# Tuning a nanobody against a bacterial DUF2281 protein

The starting design was a nanobody modelled against a largely helical surface of a bacterial DUF2281 domain-containing protein.

Target: MPDTEEVLRKIFHQLPETQQQTLLDYAEFLSQRYATEAVPVAEYPLDISRPQEESVVKAVRRLSKKYPMLDSKKLFEKTSSFMMRNLIHGEESASLIDEMEVFFEEHYQAYRSERSKD

Starting nanobody: QVQLQESGGGLVQPGGSLRLSCAASGSTFSILFQGWYRQVPGKERELVATINIDENAYFADSARGRFTISRGNAKNTVYLQMNNLKPEDTAVYYCWSISYGGFFEETWGQGTQVTVSS

Modelled complex:
Amino acid sequence: MPDTEEVLRKIFHQLPETQQQTLLDYAEFLSQRYATEAVPVAEYPLDISRPQEESVVKAVRRLSKKYPMLDSKKLFEKTSSFMMRNLIHGEESASLIDEMEVFFEEHYQAYRSERSKD
Amino acid sequence: QVQLQESGGGLVQPGGSLRLSCAASGSTFSILFQGWYRQVPGKERELVATINIDENAYFADSARGRFTISRGNAKNTVYLQMNNLKPEDTAVYYCWSISYGGFFEETWGQGTQVTVSS
């Protein structure tokens, strides 16, 4: 039976270059949402300062960089909700970013608690 | 990647109307939010309107009641209908999107000039 990876490789090579890039973009999208393999990461949050002014989008990206150990699946749903509250419902950026900072720190503390059992 | 192409800018008298269009191509399946910003020379870009894939929309105070935002049948094109235009609406208007690619990646169009002259 064909290996799933070999079938994907064959399909990729049959596509024009534009569609090859589209397929790659979709694979990266799925990887960010569903990847199960942990990347070796810092044990503690990185030293990344909060700017005096920033958008909610920039804050999501900054906090994701600050806490690279956190599970992207859990981050995605909540961070999408923060973006919806700002971009669609018009909630103020600074207060949403304050909530987001708390959210990331709480998830980091949960991460630490689970790993303290080794 | 997502690419954005704008059209519809131009010169209009106060009280007039314009319709801006933004065609998205590439990895459009990954788009979460689309919208319009504008920029007056010497000032920061400011939000005008946003829309999500479910067609829920938000408008800045300066646009509410005068502008509408909508998506085309294929959902790859976003329109900004601007009515009752005022001289203070004069700016470069940028199409904008947020996609999952690169974890909430922002993409900007090239900008289209809207001029409302007395």

All structures and outcomes here were predicted by computer, and no binding was measured. Residues are numbered sequentially along each chain, not by an antibody scheme.

The nanobody's F33, T50, N52, Y58 and W96 gathered around target L87 and I88. In CDR3, I98, Y100, F103, F104 and E106 covered a hydrophobic surface including target V57, V60, F76 and M83, while the loop's backbone hydrogen-bonded to target R61. Binder Q1, S27 and F29 met target D25.

## Round 1: N52->Y/Y58->G/Y100->W

In CDR2, N52 had rested on target I88, and Y58 on I88, H89 and G90. Binder Y100 had lain against target F29 and F76.

The variant ranked higher and became the parent sequence. Y52 reached target M84 as well as I88, G58 kept only marginal contact, and binder T50 now met I88. W100 kept the tyrosine's partners. Larger aromatics may have covered the hydrophobic surface better, though no mutation was tested alone.

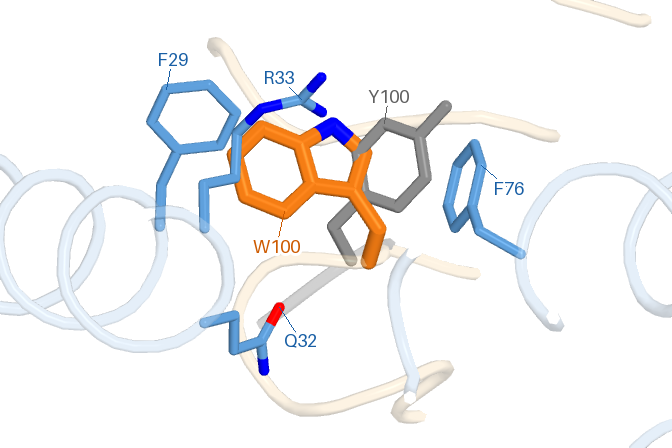
Y100->W near target F29, Q32, R33 and F76, with the old side chain gray, the new one orange and target residues blue. Only one of the repeated predictions is pictured each time, with dashes for its possible hydrogen bonds; the discussion ignores those that don't recur across predictions.

## Round 2: F103->T/F104->W

In CDR3, F103 had touched target S64 and made a backbone hydrogen bond to R61. F104 had sat against target V60, F76 and M83.

The modelled interface improved, and both mutations were kept. T103 had no stable contact, but W104 added target T79 and S80, hydrogen-bonding to T79 and, through its backbone, to R61. Binder E105 also formed a salt bridge with R61. Tryptophan plausibly suited this partly polar site by combining a broad ring with an NH donor.

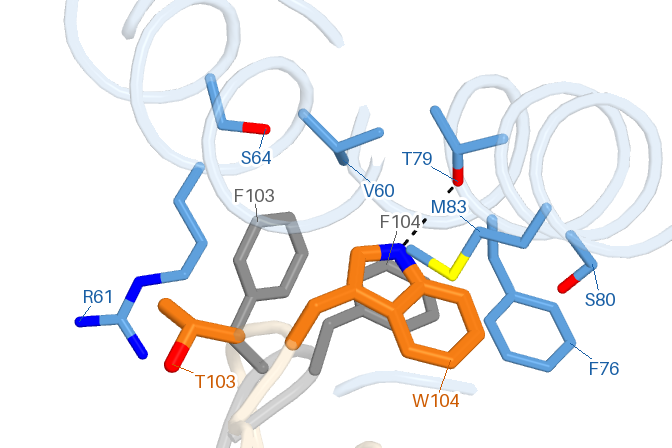
F103->T/F104->W among target V60, R61, S64, F76, T79, S80 and M83.

## Round 3: A57->T/I98->L/G101->D

Binder I98 had packed against target V57 and M83, whereas A57 and G101 had only grazed target I88 and Q32, respectively.

This design was expected to be a stronger binder and became the parent sequence. L98 and T57 kept the same partners, and D101 had no lasting one. Leucine's shape may have fitted better, but the contacts did not explain the gain.

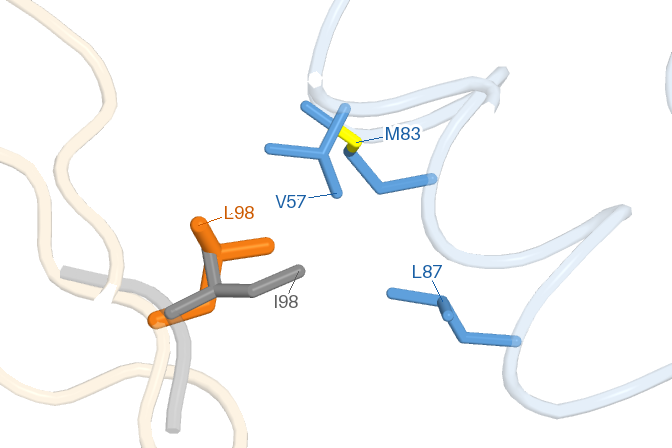
I98->L beside target V57, M83 and L87.

## Round 4: F33->P/T50->E/N56->Y

F33 in CDR1 had covered target M83, M84, L87 and I88. T50 had touched the last two and hydrogen-bonded to the L87 backbone, while binder N56 had brushed M84 and I88.

The variant ranked far lower and was discarded. It could not be placed reliably on the target. Losing an aromatic ring and bringing a charge to a hydrophobic patch were both plausible causes.

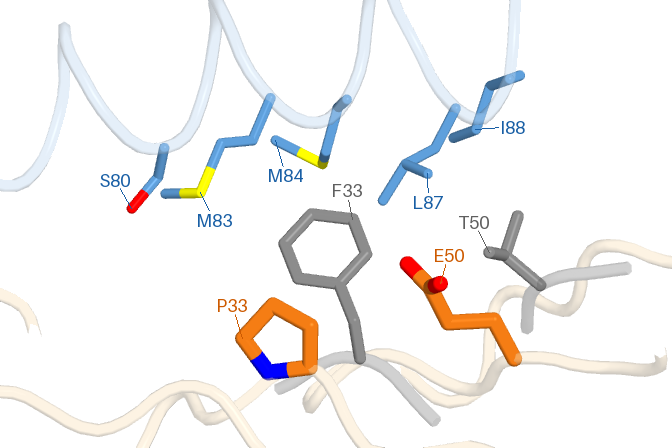
F33->P/T50->E with target S80, M83, M84, L87 and I88.

## Round 5: E55->V/W104->F

E55 in CDR2 had lacked a consistent partner. W104 had nestled among target V60, F76, T79, S80 and M83, hydrogen-bonding to T79 and R61.

The modelled interface deteriorated sharply, so the parent sequence stayed. F104 retained the packing partners and the backbone bond, but lost the bond to target T79. As V55 also made no steady contact, the missing ring NH was the likelier cause, although it was not isolated.

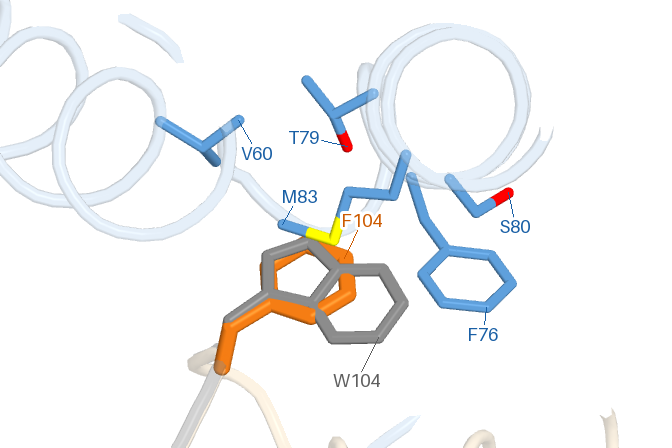
W104->F among target V60, F76, T79, S80 and M83, with the old binder overlaid on the new pose.

## Round 6: Y52->L/G58->F/L98->N

Y52 had lain on target M84 and I88, G58 had skimmed target L87 and I88, and L98 had contacted target V57 and M83.

A much weaker binder was predicted, and the mutations were dropped. No dependable pose emerged. Polar asparagine probably suited its hydrophobic neighbours poorly, and the CDR2 mutations may have disturbed the fit around target I88.

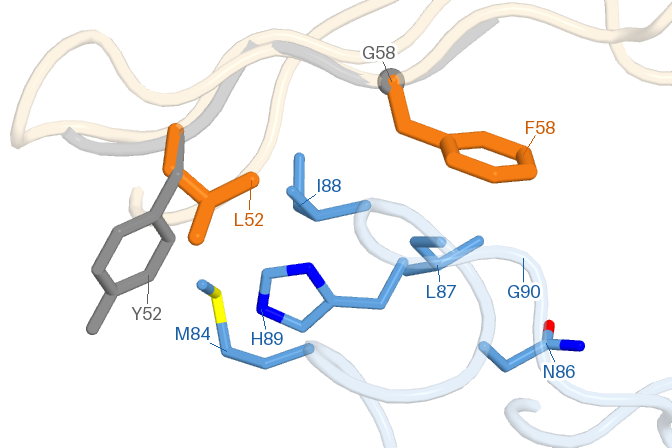
Y52->L/G58->F overlaid on the earlier pose, near target M84, L87, I88 and H89.

## Round 7: L32->R/T50->I/Y52->K

L32 in CDR1 had leaned on target F76. T50 had bonded to the backbone of target L87, and Y52 had spanned target M84 and I88.

This combination ranked lower and was not kept. R32 still met target F76, and I50 packed against target L87 and I88 but had no hydroxyl for the hydrogen bond. K52 lost I88. Either loss, or the new charges beside nonpolar residues, could have contributed.

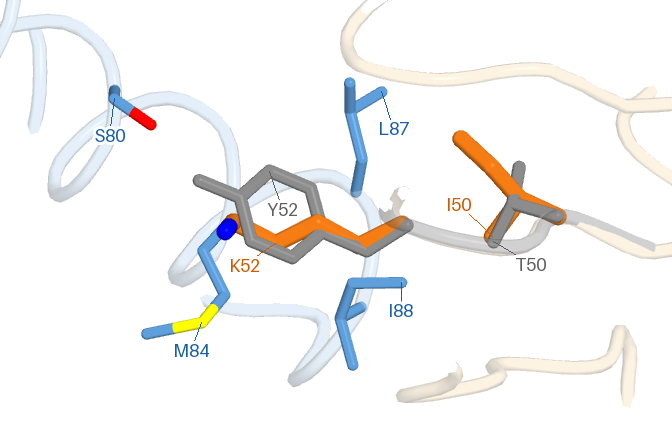
T50->I/Y52->K near target S80, M84, L87 and I88, with the old binder overlaid on the new pose.

## Round 8: N56->P/D101->G

N56 had made glancing contact with target M84 and I88, and D101 in CDR3 had held no steady partner.

The modelled interface deteriorated, leaving the parent sequence in place. Yet P56 packed against target M84, and G101 grazed target F29 and Q32. Binder E44 came near target E53, which may have been repulsive. Proline and glycine could also have altered the loops' flexibility.

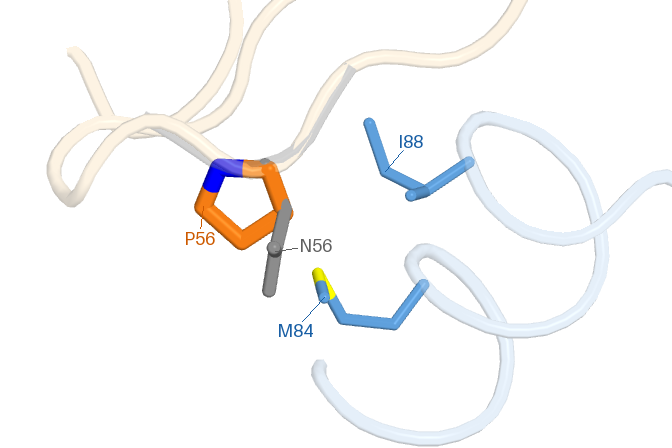
N56->P beside target M84 and I88, with the old binder overlaid on the new pose.

## Round 9: L32->G/G58->T/W104->F

Binder L32 and W104 had both contacted target F76, with W104 also bonding to T79. G58 had sat at the fringe of target L87 and I88.

The design ranked far lower and was set aside. Its placement was uncertain, but glycine removed a packing side chain and phenylalanine lacked tryptophan's donor, both likely costs.

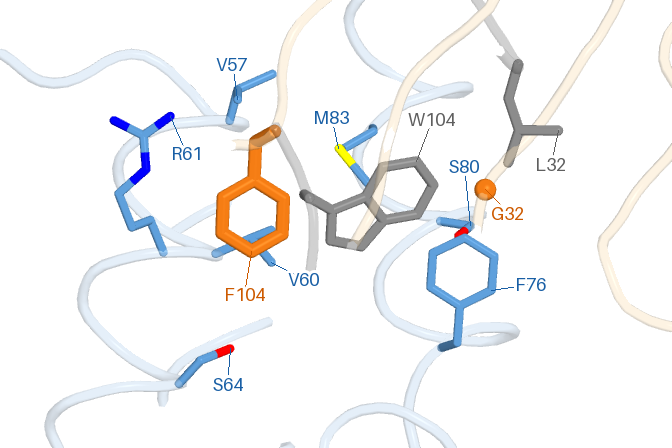
L32->G/W104->F with target V57, V60, R61, F76, S80 and M83.

## Round 10: L98->N/G102->Y/E106->D

Within CDR3, L98 had rested on target V57 and M83, and E106 on V57. The backbone of G102 had hydrogen-bonded to target S72.

The result was expected to be a far weaker binder and was rejected. N98 and D106 scarcely reached the former partners, while Y102 met target Q32 without the S72 bond. Poorer coverage of target V57 by a polar and a shortened side chain probably contributed.

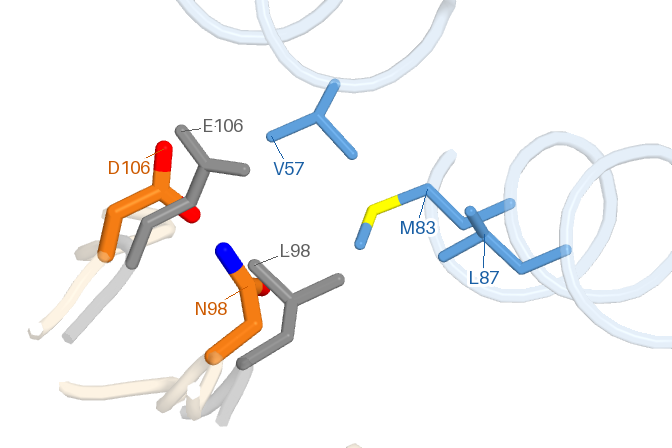
L98->N/E106->D beside target V57, M83 and L87.

## Round 11: T50->D/L98->A/E106->R

T50 had hydrogen-bonded to target L87. Binder L98 and E106 had shared target V57, with L98 also reaching M83.

The ranking fell steeply, and the parent sequence was retained. No trustworthy pose was found. Charged aspartate could not donate a hydrogen bond as threonine could, alanine was probably too short, and the charge reversal may have added to the damage.

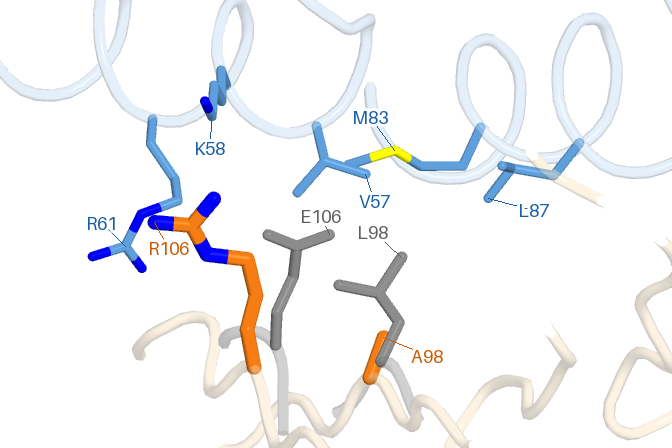
L98->A/E106->R overlaid on the earlier pose, near target V57, K58, R61 and M83.

## Round 12: F33->S/Y52->T/L98->F

F33 and Y52 had together covered target M84 and I88, while F33 and L98 had both met target M83.

Predicted binding was much weaker, and nothing was carried forward. The nanobody's position was unresolved. Small polar residues presumably replaced too little of the two rings' surface, and the effect of F98 could not be separated.

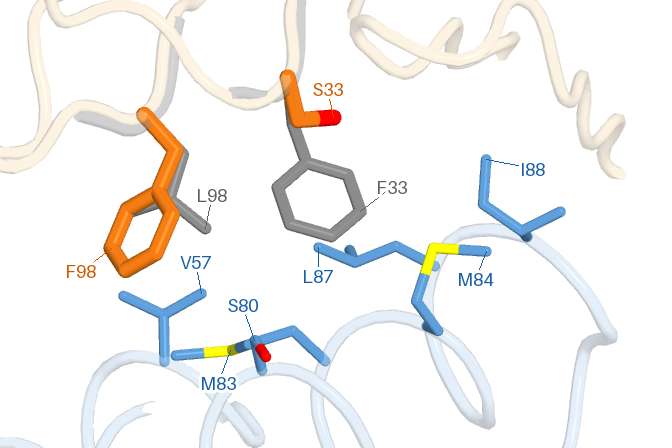
F33->S/L98->F overlaid on the earlier pose, near target V57, M83, M84, L87 and I88.

## Round 13: T50->D/G58->P/E106->V

T50 had packed against target L87 and I88, which G58 had only brushed. E106 had touched target V57.

The variant ranked far below the parent sequence and was dropped. Without a reliable pose, the cause remained a guess: aspartate may have been costly to bury, or proline may have strained CDR2.

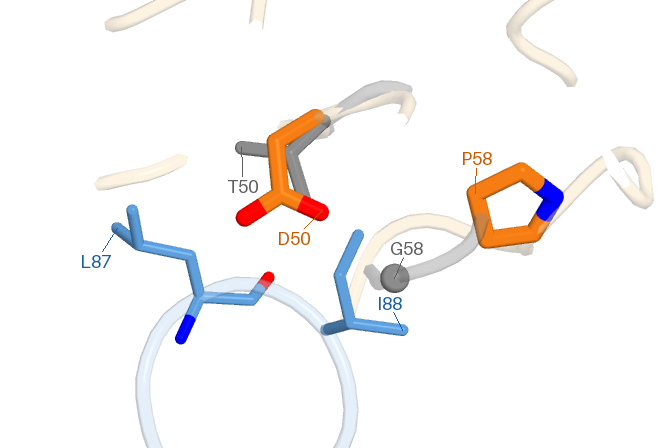
T50->D/G58->P overlaid on the earlier pose, beside target L87 and I88.

## Round 14: F33->Y/Y52->P/W100->Y

F33 had contacted target M83, M84, L87 and I88, sharing M84 and I88 with binder Y52. W100 had lain against target S72 and F76.

The modelled interface deteriorated greatly, and the parent sequence stood. Y33 lost both target methionines, P52 kept only target I88, and Y100 only target F76. Uncovering M84 was a plausible part of the cost.

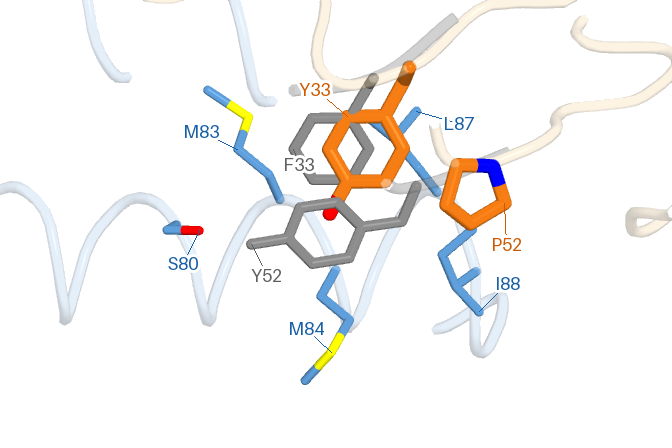
F33->Y/Y52->P with target S80, M83, M84, L87 and I88.

## Round 15: E55->D/N56->I/T57->I

In CDR2, E55 had made no stable contact, N56 had grazed target M84 and I88, and T57 had grazed only the latter.

The ranking was essentially unchanged, so the parent sequence was kept. The new side chains remained just as peripheral, suggesting that extra hydrophobicity offered little where it hardly reached the target.

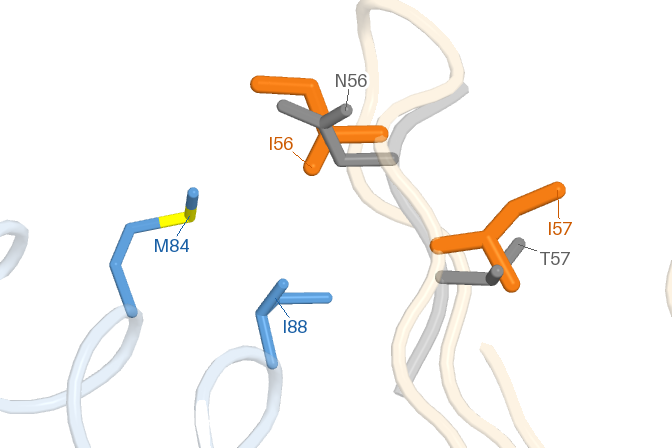
N56->I/T57->I near target M84 and I88.

## Round 16: T50->P/L98->V/E105->Y

T50 had bonded to the backbone of target L87, L98 had bridged target V57 and M83, and E105 had lightly touched target R61.

A weaker binder was expected, and the variant was discarded. P50 preserved the packing without the hydrogen bond, the shorter V98 lost target M83, and Y105 stayed marginal. Either lost interaction could have explained the decline.

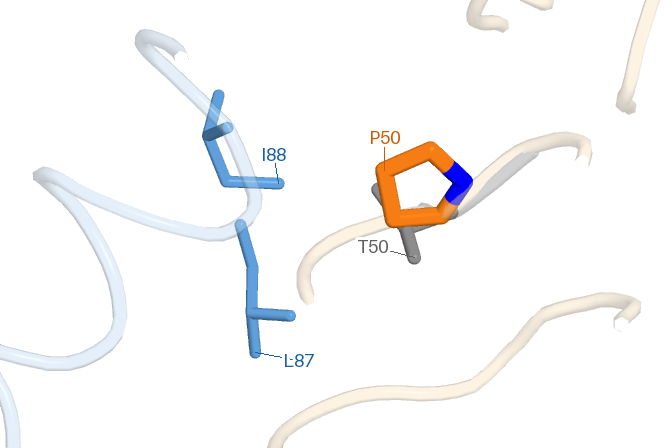
T50->P beside target L87 and I88, with the old binder overlaid on the new pose.

## The final design

The best design came from round 3 and carried N52->Y/A57->T/Y58->G/I98->L/Y100->W/G101->D/F103->T/F104->W. It ranked far higher than the start, and its interface was predicted with moderate confidence.

Final nanobody: QVQLQESGGGLVQPGGSLRLSCAASGSTFSILFQGWYRQVPGKERELVATIYIDENTGFADSARGRFTISRGNAKNTVYLQMNNLKPEDTAVYYCWSLSWDGTWEETWGQGTQVTVSS

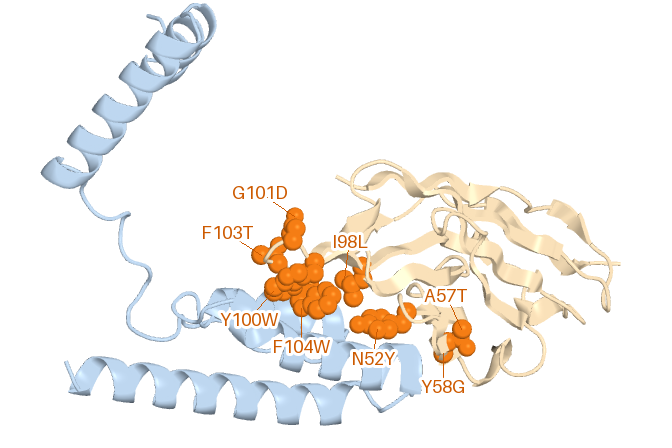
The final complex, with the target pale blue, the binder pale orange and side chains that differ from the start as orange spheres.

## What this target wants

Because mutations came in groups, preferences at single positions are inferences. The predictions favored broad hydrophobic coverage of the target's helices, supported by well-placed hydrogen bonds. Around target M83, M84, L87 and I88, that meant aromatic F33 and Y52 on the binder, alongside the unvaried W96, with a small, uncharged T50 bonding to the L87 backbone.

In CDR3, they favored W104 for packing between target V60, F76 and M83 while bonding to T79, and L98 for bridging target V57 and M83. Binder W100 and CDR1's L32 covered target F76, G102 bonded to target S72, and E106 reached target V57.

Binder positions 55 to 57 tolerated some change, though a variant with proline at 56 ranked lower. The predictions disfavored combinations that put charge at 50 or removed its hydroxyl, shortened 98 or made it polar, replaced the rings at 33 and 52, or returned 104 to phenylalanine.